Designing an antibody Fv against sulfurtransferase TusA

The target is sulfurtransferase TusA from Bacillales: MNIDLQLDAKGLACPMPIVRTKKAIDTLEAGQILEVTVTDKGSLADIPAWANASKNTILSQEVNGEEITFTIQKG

The starting Fv, numbered sequentially along each chain, is: VH: EVQLVQSGAEVKKPGSSVKVSCKASGGTSDLLAVSWVRQAPGQGLEWMGVITLFRGSTNYAQKFQGRVTITADESTSTAYMELSSLRSEDTAVYYCARNTPDELGTEYWGQGTLVTVSS VL: NFMLTQPHSVSESPGKTVTISCTRSSGSIGSNFVQWYQQRPGSAPTTVIYENNNRPSGVPDRFSGSIDSSSNSASLTISGLKTEDEADYYCQSYDSSTRTWVFGGGTKLTVL

Structure prediction before any mutation:
């Protein structure tokens, strides 16, 4: 899988992981892939909900300790 | 560019409730969450709570648990803050806002709504 | 569940430097980013520092933020003071345990 953009959103608190994720994915073309890493546990619910509402697709999410990494395809 | 426009000033009696509105324009998808912050005359800023717009989930400061209800209507791009059992110390300017600036430092604050509680 | 303590007021002459402290009562100041807000009378607050030490576009570089782990505090430093800097200043940080935000009590800056 070819990642088109990586976003580091570690340390950010609600709603900033979503704000940064939206701004990052808005720079991409449809089908391109954003990887975002967060540490806010609320993002486990927030990012998938936002992606569904904005018609972007979560391709994967991995939890490694306190870090959560999402791979999101621009719709 | 989001603009937050709040409802007008209100005068309330002790024991009543107030509901302040906060309408977003210019792209509600950029807002994502709305916080409420109040400031009594001559006093500091006091964070009250937040709602996420895409889920409707809320968190409130402990001081306001049980008295504050924050809601949103996505069809009208409007958030609401309702504070019940009003007392004179609830006299304040109530702001809606996004919690923190984005990576460029952009933030959004409403103009404030004065709520006066007097008998 | 922590408090952020600021001096009630500070004053200094035009052209000089002032530092406003923001001390966290429990837990580490470094656990979450600190923001600084400026509020002029009759206006909503505006951001002058975010994420500890970044300036939004339009904020002069004479505004700076810092973190001091040994005193468990953040600081806002304003150099080259101008009369227009006279305002109230608030620090703010996040409480991860409750997922709530905390403001400091505020500092009135007077430029004499």
């Amino acid at each position: 899988m070819n990642i088109d953009l990586q976003l580091d959103a570690k340390g950010l608190a609600c709603p900033m992981p979503i704000v940064r994720t939206k701004k990052a994915i808005d720079t991409l073309e449809a089908g391109q892939i954003l990887e975002v890493t967060v540490t806010d546990k609320g993002s486990l619910a927030d990012i998938p909900a936002w992606a569904n509402a904005s018609k972007n697709t979560i391709l994967s999410q991995e939890v490694n300790g306190e870090e959560i990494t999402f791979t999101i395809q621009k719709g | 560019e989001v603009q937050l426009v709040q409802s007008g000033a209100e005068v309330k009696k002790p024991g009543s409730s107030v509901k302040v509105s906060c309408k977003a324009s210019g792209g509600t998808s950029d807002l994502l969450a709305v916080s409420w912050v109040r400031q009594a005359p001559g006093q500091g800023l006091e964070w009250m709570g937040v709602i996420t717009l895409f889920r409707g989930s809320t968190n409130y400061a402990q001081k306001f648990q049980g008295r504050v209800t924050i809601t949103a209507d996505e069809s009208t791009s409007t958030a609401y803050m309702e504070l019940s059992s009003l007392r004179s110390e609830d006299t304040a300017v109530y702001y809606c806002a996004r919690n923190t600036p984005d990576e460029l430092g952009t933030e959004y604050w409403g103009q404030g709504t004065l709520v006066t509680v007097s008998s | 569940n922590f408090m952020l303590t600021q001096p009630h007021s500070v004053s200094e002459s035009p052209g000089k430097t002032v530092t406003i402290s923001c001390t966290r009562s429990s837990g580490s100041i470094g656990s979450n980013f600190v923001q600084w807000y400026q509020q002029r009378p009759g206006s909503a607050p505006t951001t002058v520092i975010y994420e500890n030490n970044n300036r939004p576009s339009g904020v002069p570089d004479r505004f700076s933020g810092s973190i001091d782990s040994s005193s468990n505090s953040a600081s806002l430093t304003i150099s080259g003071l101008k009369t227009e800097d006279e305002a109230d200043y608030y620090c703010q940080s996040y409480d991860s345990s409750t997922r709530t935000w905390v403001f400091g009590g505020g500092t009135k800056l007077t430029v004499l």

All structures and outcomes here come from computational prediction, not from measurement.

In the first trial, light Phe33Asn yields a binder predicted to grip the target about as firmly as the start. The phenyl ring rests against target Gly11 and Leu12, while asparagine keeps only Gly11 and adds a hydrogen bond between their backbones. Gains and losses elsewhere may cancel, and the starting design is kept.

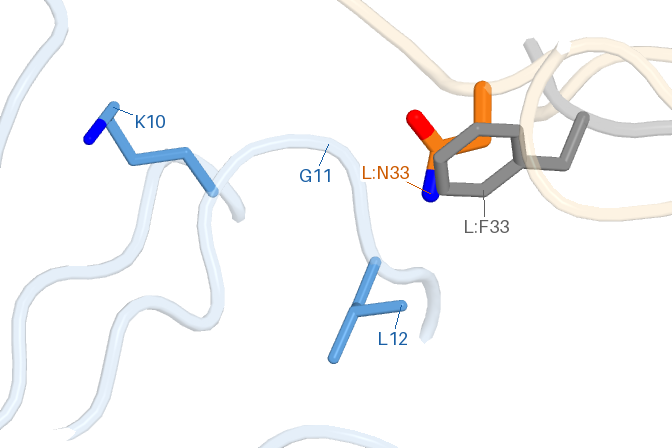
Light Phe33Asn, with the old side chain gray, the new one orange, and target Lys10, Gly11 and Leu12 blue. Only one of the repeated predictions is pictured each time, with dashes for its possible hydrogen bonds; the discussion ignores those that don't recur across predictions.

Following heavy Phe54Asn, the modelled complex is less stable. This CDR-H2 ring lies against target Ile18, Asp46, Ala49 and Trp50. A small polar amide probably covers that mostly nonpolar patch poorly, though the variant's placement is too uncertain to describe its contacts.

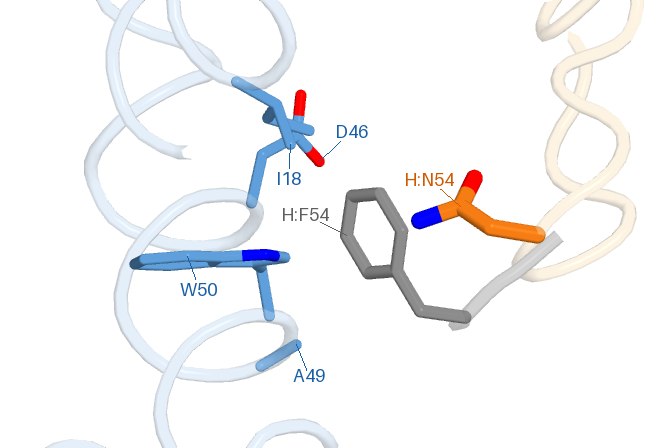
Heavy Phe54Asn, with target Ile18, Asp46, Ala49 and Trp50.

The light Phe33Pro change helps predicted binding. Proline trades target Gly11 and Leu12 for Ala13, and light Tyr94 gains hydrogen bonds to target Asp40 and the Cys14 backbone. Heavy Pro101 also reaches target Val19. A compact, rigid residue in CDR-L1 may let the neighbouring loops settle closer. This becomes the best design so far.

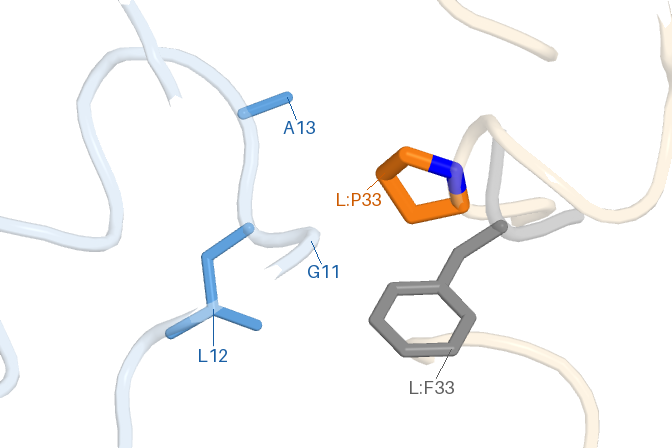
Light Phe33Pro, with target Gly11, Leu12 and Ala13.

For heavy Leu32Tyr, the prediction is essentially no change in affinity. Leucine touches target Ile18, Val19 and Lys22, whereas tyrosine finds no lasting partner. Heavy Phe54 picks up target Ala53, but the contacts do not readily explain the tolerance. Leucine stays.

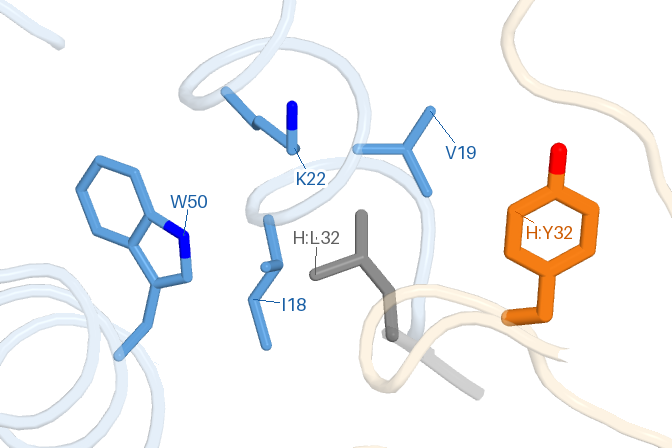
Heavy Leu32Tyr, with target Ile18, Val19, Lys22 and Trp50.

Light Tyr50Glu yields a binder expected to hold the target far less firmly than the best design so far. This framework tyrosine only grazes target Arg20, and glutamate forms no steady contact despite its opposite charge. Heavy Asn99 loses target Met16, and heavy Pro101 loses its backbone hydrogen bond to target Lys23, suggesting that the ring supports CDR-H3.

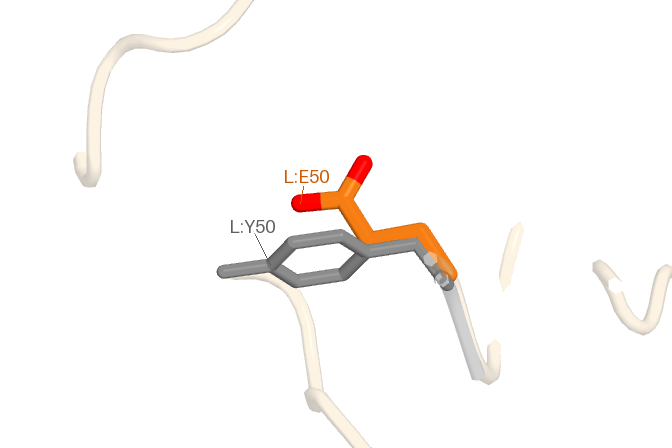
Light Tyr50Glu, with the old binder laid onto the new pose and no target residue near enough to draw.

After light Glu51Tyr, the complex is computed to be less stable. Tyrosine keeps the contact with target Leu12 and adds a hydrogen bond to the Ala13 backbone, but the salt bridge to target Arg20 disappears, as do several heavy chain contacts. The new bond apparently cannot make up for these losses.

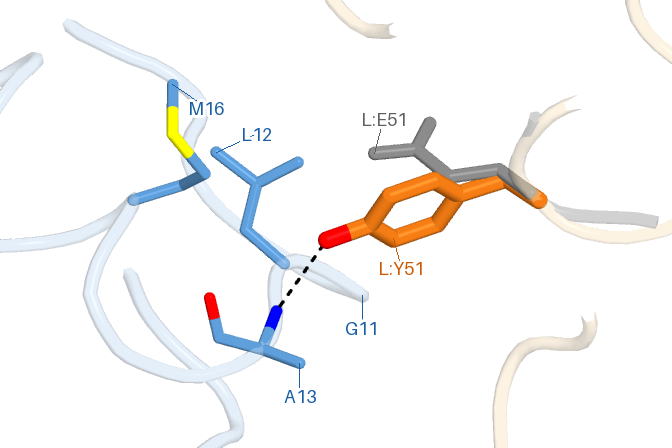
Light Glu51Tyr, with the old binder laid onto the new pose beside target Gly11, Leu12, Ala13 and Met16.

The light Tyr94Phe change is roughly neutral for predicted binding. Without the hydroxyl, this CDR-L3 residue loses its hydrogen bonds to target Asp40 and the Cys14 backbone, while the ring stays on target Ala13. Such bonds may bring little net gain, since polar groups give up water to form them. Tyrosine is retained.

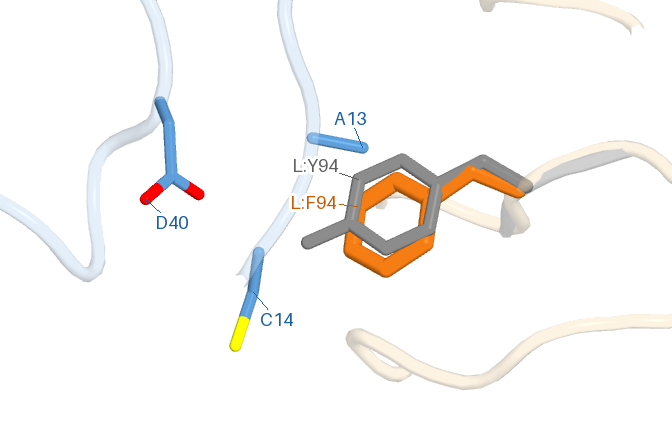
Light Tyr94Phe, with target Ala13, Cys14 and Asp40.

Light Pro33Ala brings a predicted loss of affinity. Alanine exchanges the contact with target Ala13 for a backbone hydrogen bond to Gly11, and light Tyr94 and Arg99 both lose contacts with target Cys14. Small size alone is evidently insufficient, so proline's ring probably helps position the light chain loops.

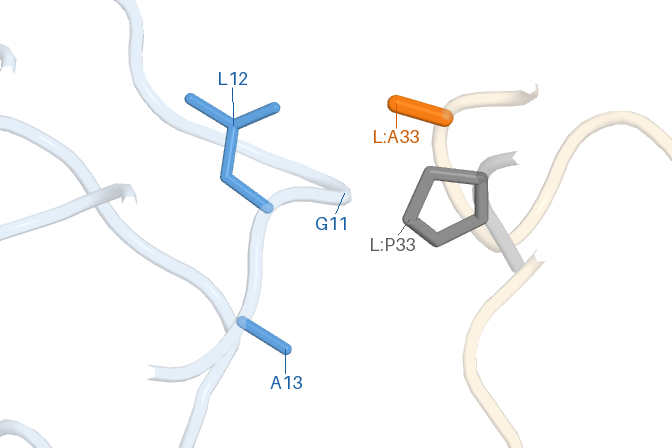
Light Pro33Ala, with target Gly11, Leu12 and Ala13.

Light Tyr50Phe gives a binder modelled to grip about as firmly as the best design so far. Both rings just brush target Arg20, and the other contacts persist. The hydroxyl seems dispensable, but the mutation is not carried forward.

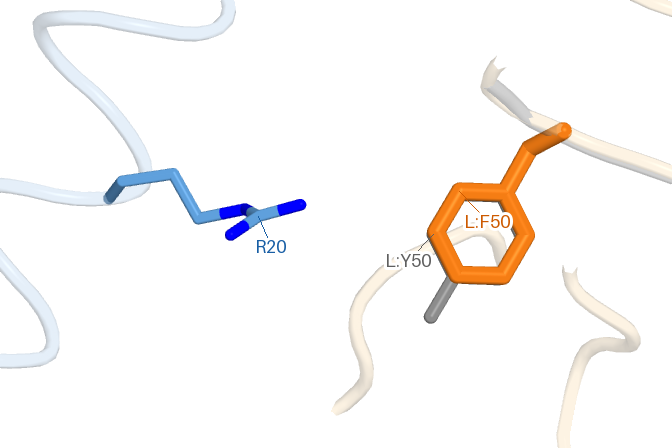
Light Tyr50Phe, with target Arg20.

Following light Tyr50Asp, the predicted complex is less stable. Aspartate gives up the faint contact with target Arg20. In CDR-H3, heavy Asn99 leaves target Met16, and heavy Pro101 loses target Val19 and its hydrogen bond to Lys23. As with glutamate, the damage looks indirect.

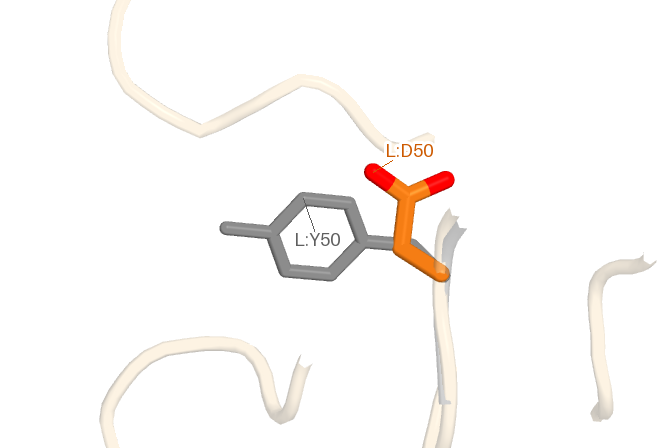
Light Tyr50Asp, with the old binder laid onto the new pose and no target residue within drawing range.

The light Tyr50Asn change hurts computed binding. Asparagine also fails to stay against target Arg20, and CDR-H3 loses contacts with target Met16, Val19 and Lys22. Because asparagine is neutral, negative charge cannot be the whole explanation at this position. The missing aromatic ring is the likelier common cause.

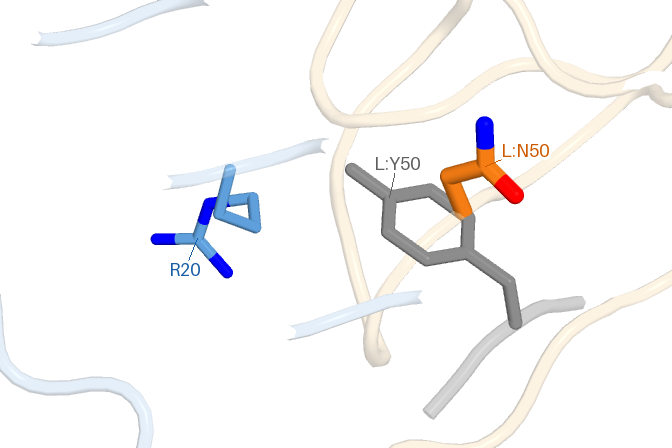
Light Tyr50Asn, with target Arg20.

For heavy Leu104Ile, the predicted outcome is a gain of affinity. Both isomers lie against target Arg20 and Lys23, but isoleucine also reaches target Met16. Branching nearer the backbone seems to fit the same nonpolar bulk more closely to this helix. The mutation joins light Phe33Pro in the best design so far.

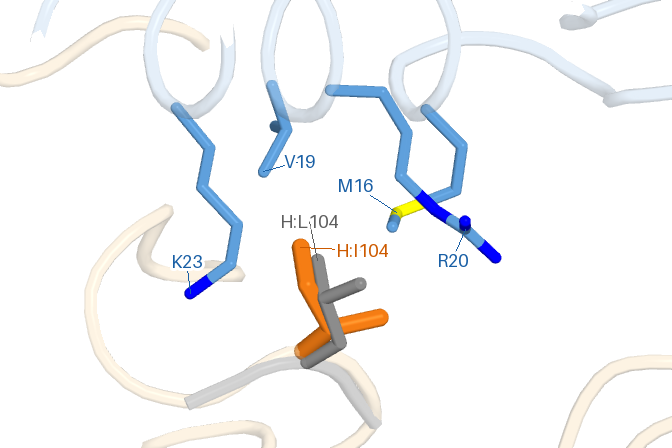
Heavy Leu104Ile, with target Met16, Val19, Arg20 and Lys23.

Heavy Thr52Ser yields a binder predicted to grip far less firmly. Threonine makes glancing contact with target Cys14 and Asp46, and serine, a methyl group smaller, holds neither. Heavy Asn99 also loses target Met16, while heavy Asp30 approaches the like-charged target Asp26. These wider shifts may explain why so small a mutation costs so much.

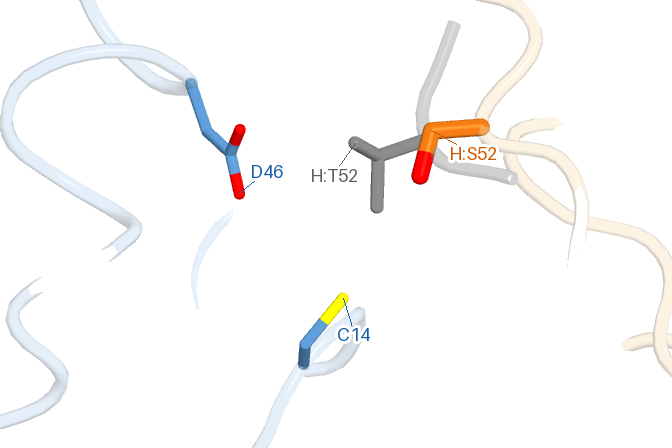
Heavy Thr52Ser, with target Cys14 and Asp46.

With heavy Pro101Leu, the modelled complex is much less stable. Proline sits against target Val19, Lys22 and Lys23, with a backbone hydrogen bond to Lys23, while leucine keeps only Lys22. Some contacts appear elsewhere, but heavy Asp30 loses its salt bridge to target Lys22. Proline probably holds CDR-H3 in a shape that matches the helix.

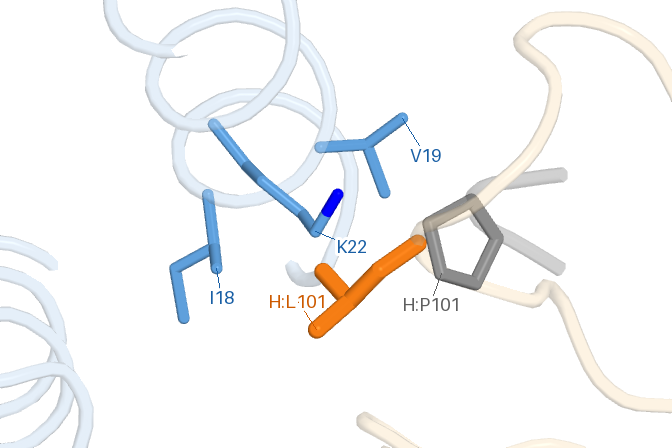
Heavy Pro101Leu, with the old binder laid onto the new pose beside target Ile18, Val19 and Lys22.

The light Arg99Tyr change badly hurts predicted binding. Arginine forms salt bridges with target Asp40 and Asp46 and lies against Cys14 and Gly42. Tyrosine merely skims target Asp40 and Lys41, and light Tyr94 loses its hold on target Cys14. This acidic region appears to need a positive partner, which a neutral ring cannot provide.

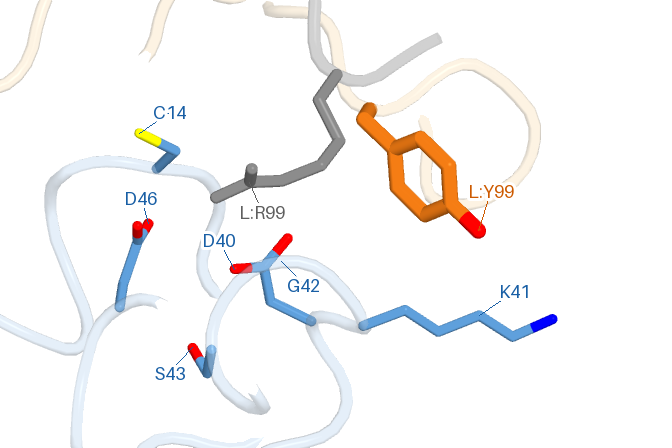
Light Arg99Tyr, with target Cys14, Asp40, Lys41, Gly42 and Asp46.

Heavy Thr52Leu brings a computed gain of affinity. Where threonine scarcely reaches target Cys14 and Asp46, leucine settles against Cys14, and heavy Arg55 gains close contact with target Asp46. Together with the serine result, this suggests a space that rewards nonpolar filling. Leucine is carried into the best design so far.

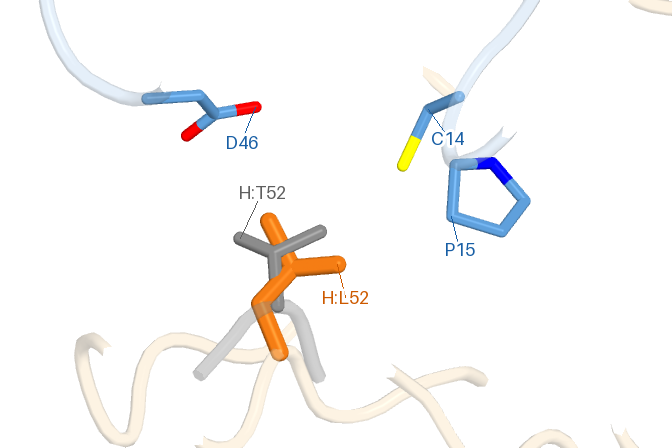
Heavy Thr52Leu, with target Cys14, Pro15 and Asp46.

Heavy Phe54Lys gives a binder expected to hold the target less firmly. Lysine keeps target Trp50 and reaches Ala53, but gives up Ile18, Asp46 and Ala49. Neighbouring heavy Arg55 also loses its salt bridge to target Asp46. Like asparagine, lysine seems a poor substitute for a broad nonpolar ring.

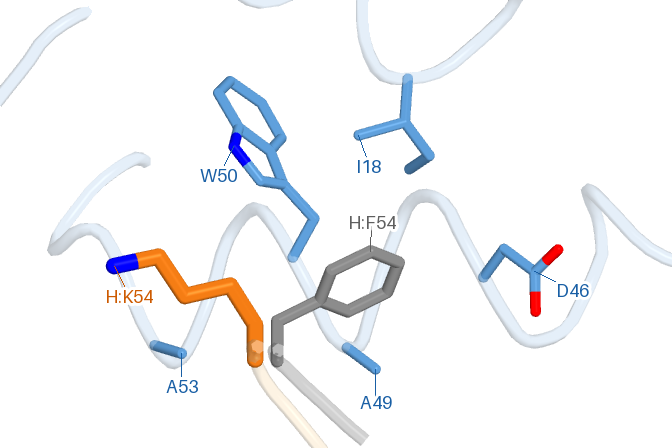
Heavy Phe54Lys, with target Ile18, Asp46, Ala49, Trp50 and Ala53.

For heavy Pro101Asp, the prediction is a loss of affinity. Aspartate preserves the backbone hydrogen bond to target Lys23 and adds a salt bridge to Lys22, but loses target Val19 and sits near the negative Asp26. Repulsion and the loss of proline's shape probably outweigh the new charge pair.

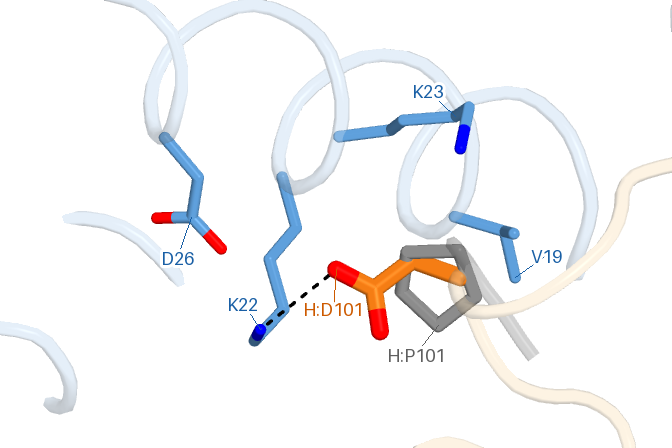
Heavy Pro101Asp, with target Val19, Lys22, Lys23 and Asp26.

The best design overall carries light Phe33Pro, heavy Leu104Ile and heavy Thr52Leu. It is predicted to bind far better than the start, and its interface is modelled with confidence. Its sequence is: VH: EVQLVQSGAEVKKPGSSVKVSCKASGGTSDLLAVSWVRQAPGQGLEWMGVILLFRGSTNYAQKFQGRVTITADESTSTAYMELSSLRSEDTAVYYCARNTPDEIGTEYWGQGTLVTVSS VL: NFMLTQPHSVSESPGKTVTISCTRSSGSIGSNPVQWYQQRPGSAPTTVIYENNNRPSGVPDRFSGSIDSSSNSASLTISGLKTEDEADYYCQSYDSSTRTWVFGGGTKLTVL

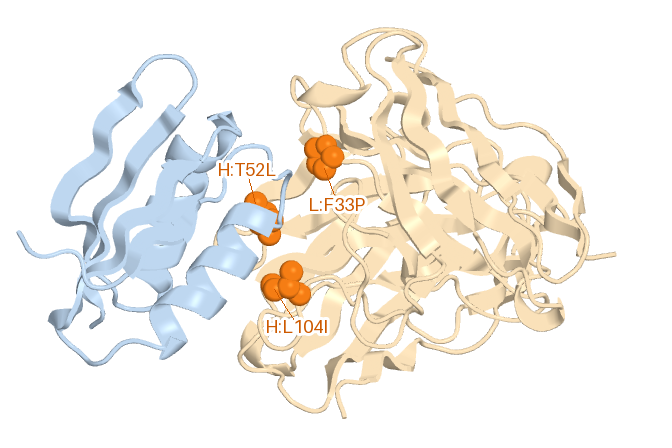
The whole final complex, with the target pale blue, the binder pale orange and the side chains that differ from the start as orange spheres.

Against this target, the predictions favor closely fitted nonpolar side chains. On the heavy chain, these are Leu52 against target Cys14, Phe54 across target Ile18, Ala49 and Trp50, and Ile104 beside target Met16. They also favor proline at light 33 and heavy 101, probably for loop shape, and an aromatic ring at light 50, even though it hardly meets the target.

The preferred charges are light Arg99, facing target Asp40 and Asp46, and light Glu51, facing target Arg20. There is more freedom at heavy 32, which tolerates tyrosine, and at light 94, which can do without its hydroxyl. The predictions argue against breaking those charge pairs, replacing either proline, shrinking heavy 52, or exchanging the rings at heavy 54 and light 50 for nonaromatic polar or charged side chains.